# Mutating a minibinder against ribosomal protein uS10

The target is bacterial small ribosomal subunit protein uS10: MMQQNIRIRLKAFDHRTLDLSAKEIVSTAKRTGATVIGPVPLPTRIEKFTVNRSPHVDKKSREQFEIRTFKRVLDIVQPTPQTVDALMKLDLSAGVDVQIQVLG

The starting binder has 92 residues: SEEEFFERIFEALFRAIEEGRVAKRRLILPGVSEEALRILRRLARKYSRRLGRKVRKLEYRAERRGRTYLVYITFIDRRGRPVELTIIFLPQ

Predicted structure:
């Protein structure tokens, strides 16, 4: 189980928070003796919404809003039991989604 | 061993909530076995009985979604704040 590589996918609405969390994960994994590849960016997910601000539907009164989800991926090579332990305990910023995948 | 792997995860989650943390993690594993599910259920019962000072309860739920099997484990503190783990077993 611990001989398998781990792929970590991170996503957040704030790229600054995302990159700080990615750096903390890398540091934590390296302290447990594992090798880290990445982090690398994945394509940003963009969701667009249009709302009318006026009761009259004029072109100039329409607003478009975007929600961007930034994504990063990194691989942990030769993880130790301490590596998984530390990743589960790690206190990351709110708003960062962490997916830990054991590669088979 | 597989039992040691899952026990370390439960202990880490238990320690996180005892330290006042809030966390949400998703763990994706290749394939599911009856042994893995037995281990997870046993650990859920173990940690449900081993409630600490800050832990109000542990919630355990499992479901099949198509060919994917999901197990949800949530430790809830006395203020209602959770430490959540979703385990996703991919199809073999």
């Amino acid at each position: 189980m611990m001989q398998q590589n781990i792929r970590i996918r991170l996503k957040a609405f704030d790229h600054r928070t995302l990159d700080l969390s990615a750096k903390e994960i890398v540091s934590t994994a390296k302290r447990t003796g594992a090798t880290v590849i990445g982090p690398v960016p994945l394509p940003t997910r963009i969701e667009k919404f249009t709302v009318n601000r006026s009761p009259h539907v004029d072109k100039k009164s329409r607003e478009q809003f975007e929600i961007r989800t930034f994504k990063r991926v990194l691989d942990i090579v030769q993880p130790t039991p301490q590596t998984v332990d530390a990743l589960m305990k790690l206190d990351l910023s709110a708003g960062v989604d962490v997916q830990i995948q054991v590669l088979g | 061993s597989e039992e040691e792997f899952f026990e370390r995860i439960f202990e880490a989650l238990f320690r996180a909530i005892e330290e006042g943390r809030v966390a949400k993690r998703r763990l994706i594993l290749p394939g599911v076995s009856e042994e893995a599910l037995r281990i997870l259920r046993r650990l859920a019962r173990k940690y449900s009985r081993r409630l600490g000072r800050k832990v109000r309860k542990l919630e355990y739920r499992a479901e099949r979604r198509g060919r994917t099997y999901l197990v949800y484990i949530t430790f809830i503190d006395r203020r209602g704040r959770p430490v959540e783990l979703t385990i996703i077993f991919l199809p073999q």

The site has a helical part, with target residues P81, V84, D85, L87, M88 and K89, and a strand running from D97 to V102. The binder lays its first helix against the former and pairs its first strand with the latter through backbone hydrogen bonds.

All structures and outcomes here are computed from models of the complex, not measured. Each step is compared with the baseline, the best design so far.

## R8->W

What happens when tryptophan replaces R8 in the binder's first helix? The modelled interaction gets much weaker. R8 rests on target P81 and forms a salt bridge with D85, whereas the mutant cannot be placed reliably. Tryptophan gives up the charge, and its rigid rings may be too bulky here.

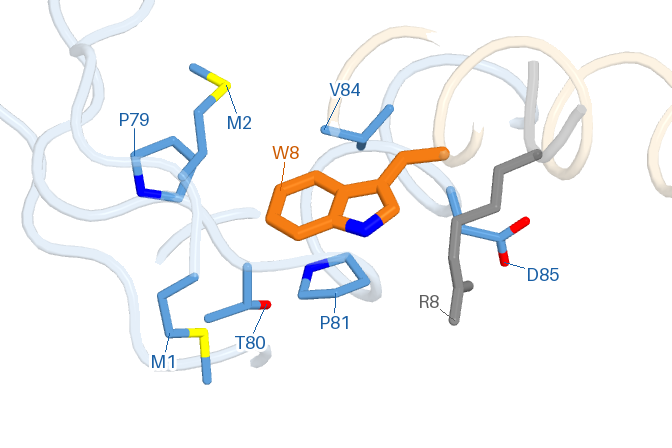
R8->W near target P81, V84 and D85, with the old side chain gray, the new one orange and target residues blue. Each close-up shows one of several predicted models, with close polar atoms joined by dashes; the text counts only contacts that most of the models share.

## L27->F

How does the first strand respond to phenylalanine at 27? The mutation is predicted to destabilize the complex severely. Binder L27 lies against target M88 and I100, and with F27 no dependable arrangement emerges. Both residues are hydrophobic, so shape or size is the likely problem.

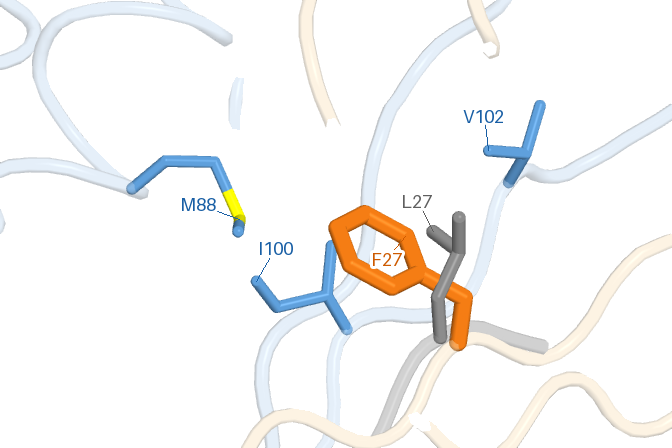
L27->F with target M88, I100 and V102.

## R8->L, R21->K and L51->A

What comes of one helix mutation and two in loops? Predicted affinity is higher, and all three enter the baseline.

L8 trades the salt bridge for packing against target P81, V84 and D85, a plausible fit for a compact nonpolar side chain. K21 only grazes target K89 and D91, without the arginine's hydrogen bond to the K89 backbone. Position 51 makes no lasting contact either way. Target M88 gains binder L13 as a partner and loses L27. This step alone cannot apportion the credit.

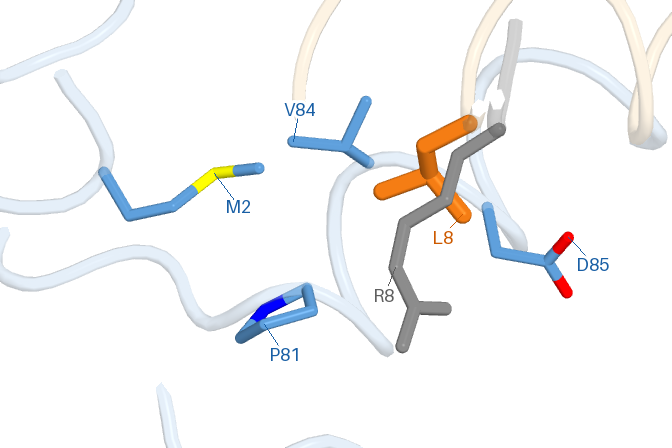
R8->L with target M2, P81, V84 and D85.

## R15->E

What does reversing a charge on the first helix do? The predicted effect is strongly negative. Binder R15 hardly reaches target K89, while E15 packs against it and forms a salt bridge. However, binder I9 loses target V84, and R25 loses its hydrogen bond to the target L87 backbone. The new charge pair may come at the cost of a better fit elsewhere.

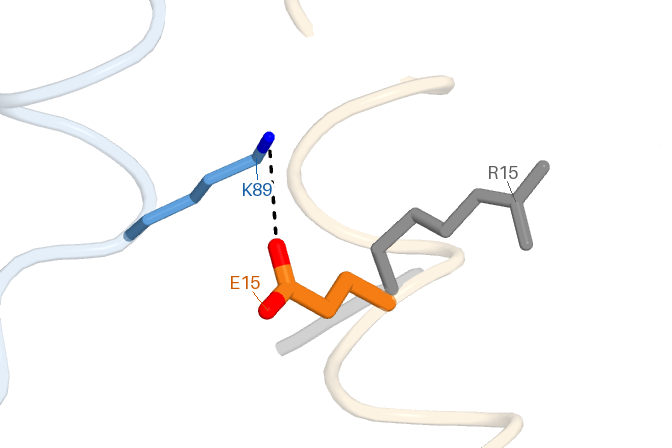
R15->E with target K89.

## P82->R

Does it matter whether the binder's fourth strand has proline or arginine at 82? Predicted affinity is about the same, and the baseline stays. Neither residue holds a contact with the target. Backbone-directed hydrogen bonds appear elsewhere, from binder K21 to target K89 and from R26 to target V98, without a clear benefit.

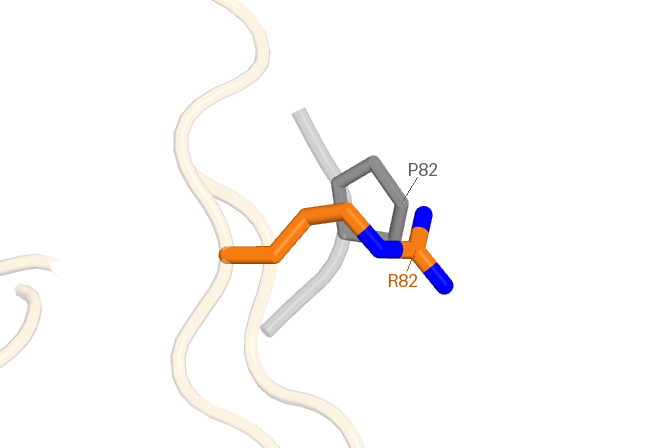
P82->R, with the old binder laid onto the new pose and no target residue close enough to draw.

## K21->R

What if loop position 21 returns to arginine? This is predicted to impair binding greatly, so K21 stays. The lysine brushes target K89 and D91, but the arginine now makes no stable contact. Binder I9, A12 and L13 also lose their packing on target V84, D85 and M88, respectively. Lysine apparently lets this helix sit better, though its own contacts do not show why.

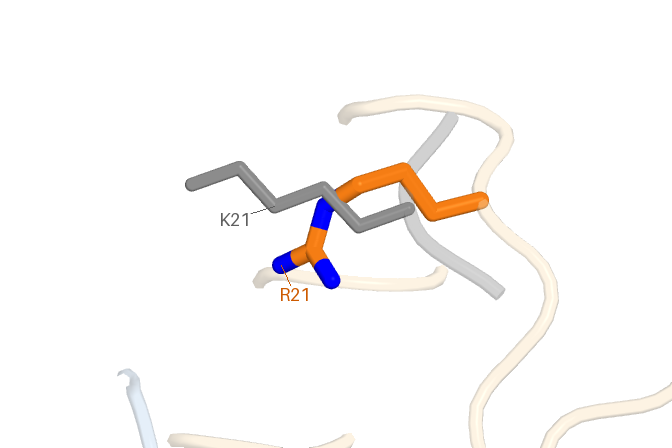
K21->R, with the old binder laid onto the new pose and no target residue near enough to appear.

## S1->G, A12->L and I28->V

How do mutations at the N-terminus, first helix and first strand combine? The modelled interaction becomes far weaker, with no trustworthy pose. In the baseline, S1 skims target M1, A12 nestles against D85, M88 and K89, and I28 packs on Q99 and Q101 while its backbone pairs with I100 and V102. Leucine could crowd position 12, but no single mutation can be blamed.

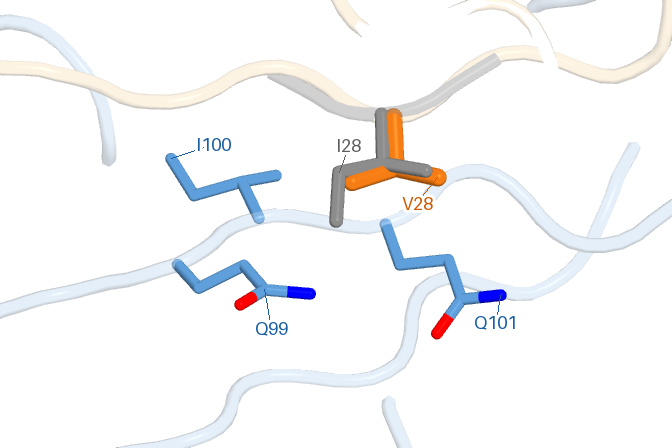
I28->V with target Q99, I100 and Q101.

## L8->R, A23->K and K57->R

What follows from basic residues at helix position 8 and strand positions 23 and 57? Predicted affinity is lower, and none is kept. Positions 23 and 57 have no steady hold on the target before or after. R8 retains target P81 but not V84 or D85, and binder A12 loses D85 and M88. That points toward position 8 without isolating it.

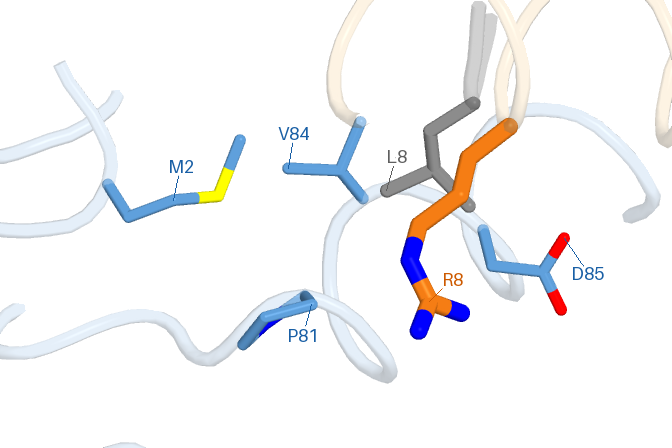
L8->R with target M2, P81, V84 and D85.

## L8->H

How does histidine compare with leucine at 8? It is predicted to destabilize the complex substantially. Where L8 packs on target P81, V84 and D85, H8 merely grazes P81 and D85. Binder R25 and R26 gain contacts with target V98, but E2 loses M1, L13 loses M88, and R25 loses its bond to L87. A flat, polar ring seems to cover this largely nonpolar patch poorly.

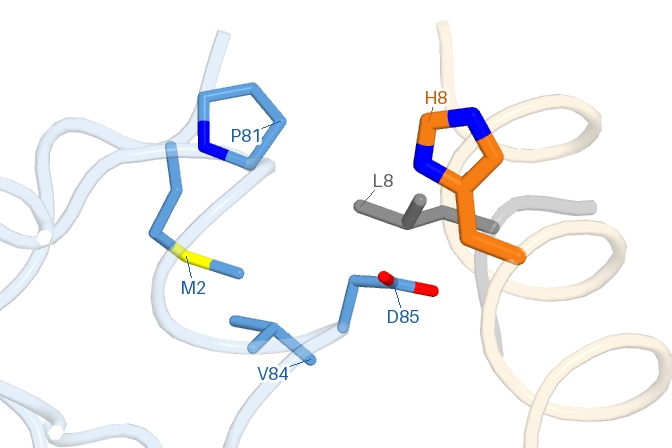
L8->H with target M2, P81, V84 and D85.

## A16->V

What does a branched side chain do at helix position 16? The modelled interaction gets stronger, and V16 joins the baseline. Both alanine and valine pack on target K89, and binder R15 now does too. Lysine has a long hydrocarbon stem beneath its charge, and valine's extra methyl groups probably cover more of it.

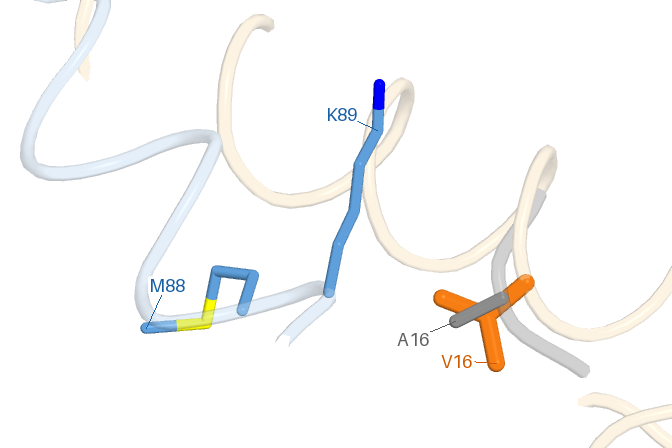
A16->V with target M88 and K89.

## L13->H

What is the effect of histidine at 13, in the same helix? Predicted affinity falls sharply. Binder L13 rests on target M88, while the mutant finds no convincing placement. Methionine offers a greasy surface that a polar ring is likely to match less well.

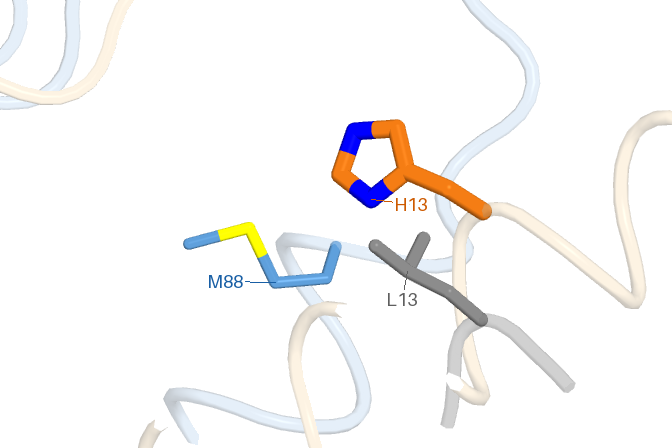
L13->H with target M88.

## L8->N, R26->A and L90->F

How does the binder fare with its first helix, first strand and a loop all mutated? The predicted effect is severely negative, and the pose becomes uncertain. Asparagine makes position 8 polar beside target P81 and V84. Alanine cannot keep R26's salt bridge with target D97, although its backbone could still pair with I100. Binder L90 only skims target Q101 beforehand. Their separate costs are unknown.

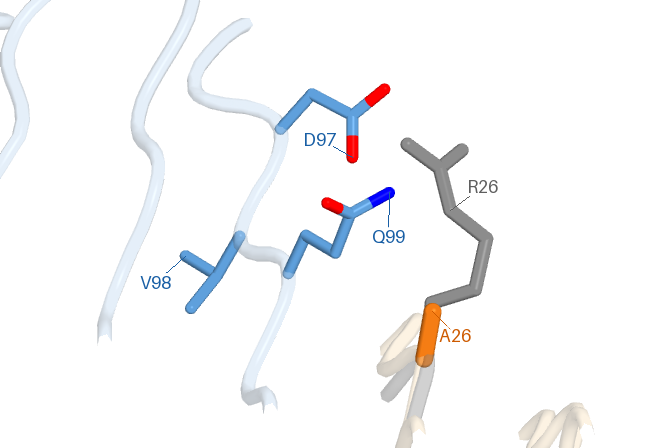
R26->A with target D97, V98 and Q99.

## L13->V

What about valine at 13? It is predicted to impair binding heavily. V13 scarcely reaches target M88, on which leucine packs, and binder I9 loses target V84. Taken with histidine, this suggests that the position needs both nonpolar character and leucine's reach.

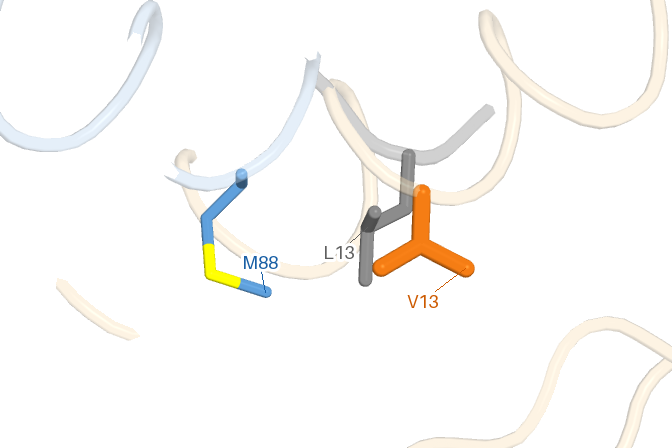
L13->V with target M88.

## L8->R, A12->G and L27->I

What results from two mutations in the first helix and one in the first strand? The modelled interaction gets weaker, and the baseline stands.

R8 packs on target M2, P81 and V84 and forms a salt bridge with D85. G12, lacking alanine's methyl, barely meets D85, M88 and K89, and position 27 switches from target I100 to M88. Binder F5 gains target V102 and K21 forms a salt bridge with D91, while I9 loses V84. Thinner packing and glycine's poor helix propensity may outweigh the gains.

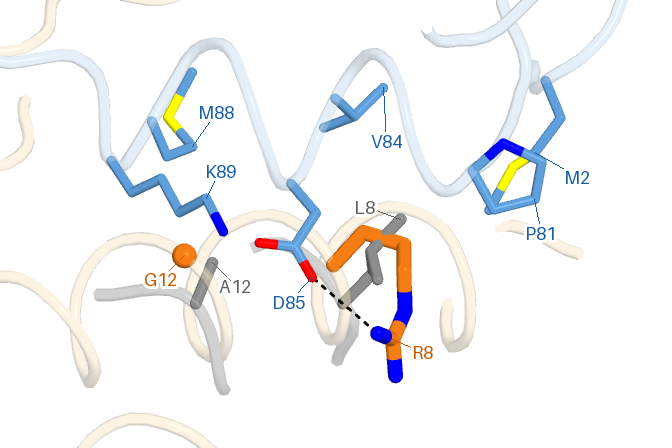
L8->R and A12->G with target P81, V84, D85, M88 and K89.

## L8->R, R15->E and K46->E

How do three charge changes across the first two helices play out? Predicted affinity is much lower. R8 keeps target P81 and D85 but not V84. E15 adds a salt bridge to the packing on target K89, and position 46 remains without a stable contact. Target M88 gains binder L27 but loses A12 and L13. R15->E is also unfavorable alone, so it probably contributes.

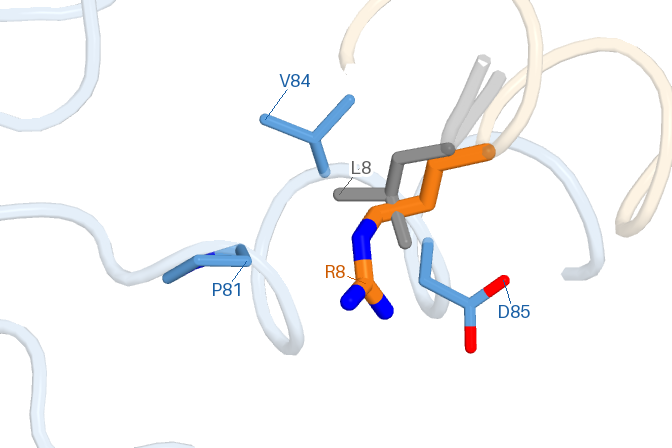
L8->R with target P81, V84 and D85.

## F5->M, A12->V and L13->V

What happens when three nonpolar residues of the first helix change shape? The combination is predicted to destabilize the complex greatly, leaving no reliable pose. In the baseline, F5 lies on target M2 and V84, A12 on D85, M88 and K89, and L13 on M88. L13->V is costly by itself, so the other mutations cannot be judged.

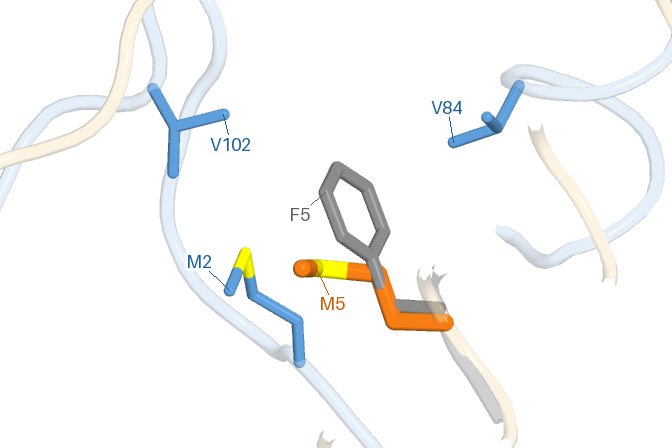
F5->M with target M2, V84 and V102, the variant laid onto the earlier design's pose.

## The final design

The best design carries R8->L, A16->V, R21->K and L51->A. Its predicted affinity is far higher than the starting binder's, and its interface is modelled with confidence.

Its sequence is: SEEEFFELIFEALFRVIEEGKVAKRRLILPGVSEEALRILRRLARKYSRRAGRKVRKLEYRAERRGRTYLVYITFIDRRGRPVELTIIFLPQ

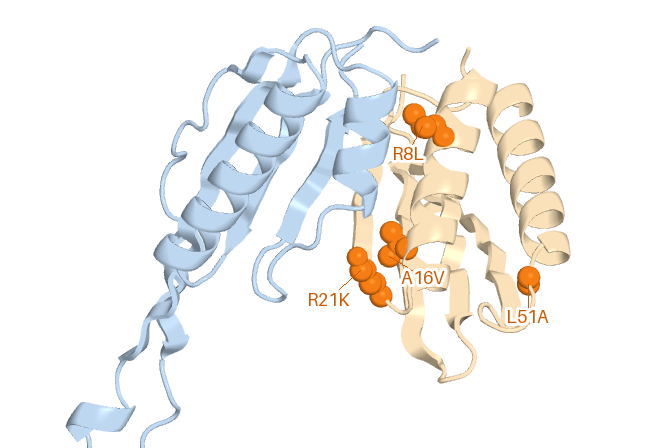
The final complex, with the target pale blue, the binder pale orange and side chains that differ from the start as orange spheres.

## What this target wants

The predictions favor a close-fitting nonpolar helix face. Binder F5, L8 and I9 cover target V84 and its surroundings, A12 and L13 meet M88, and V16 and R15 lie along K89. Leucine is the preferred residue among those tried at 8 and 13, and valine beats alanine at 16. Alanine looks suitable at 12, although its replacements are only tested alongside other mutations.

On the strand, the models favor keeping the backbone pairing of binder R26 and I28 with target I100 and V102, with L27 and L29 packing on those same residues. R25 hydrogen-bonds to the target backbone at L87, M88 and L90, and R26 complements target D97. In the preceding loop, lysine is preferred to arginine at 21.

The predictions argue against tryptophan or histidine at 8, histidine or valine at 13, glutamate at 15 and phenylalanine at 27. They also caution against trading packing for charge pairs, since the variants that gain a salt bridge lose hydrophobic contacts and have lower predicted affinity.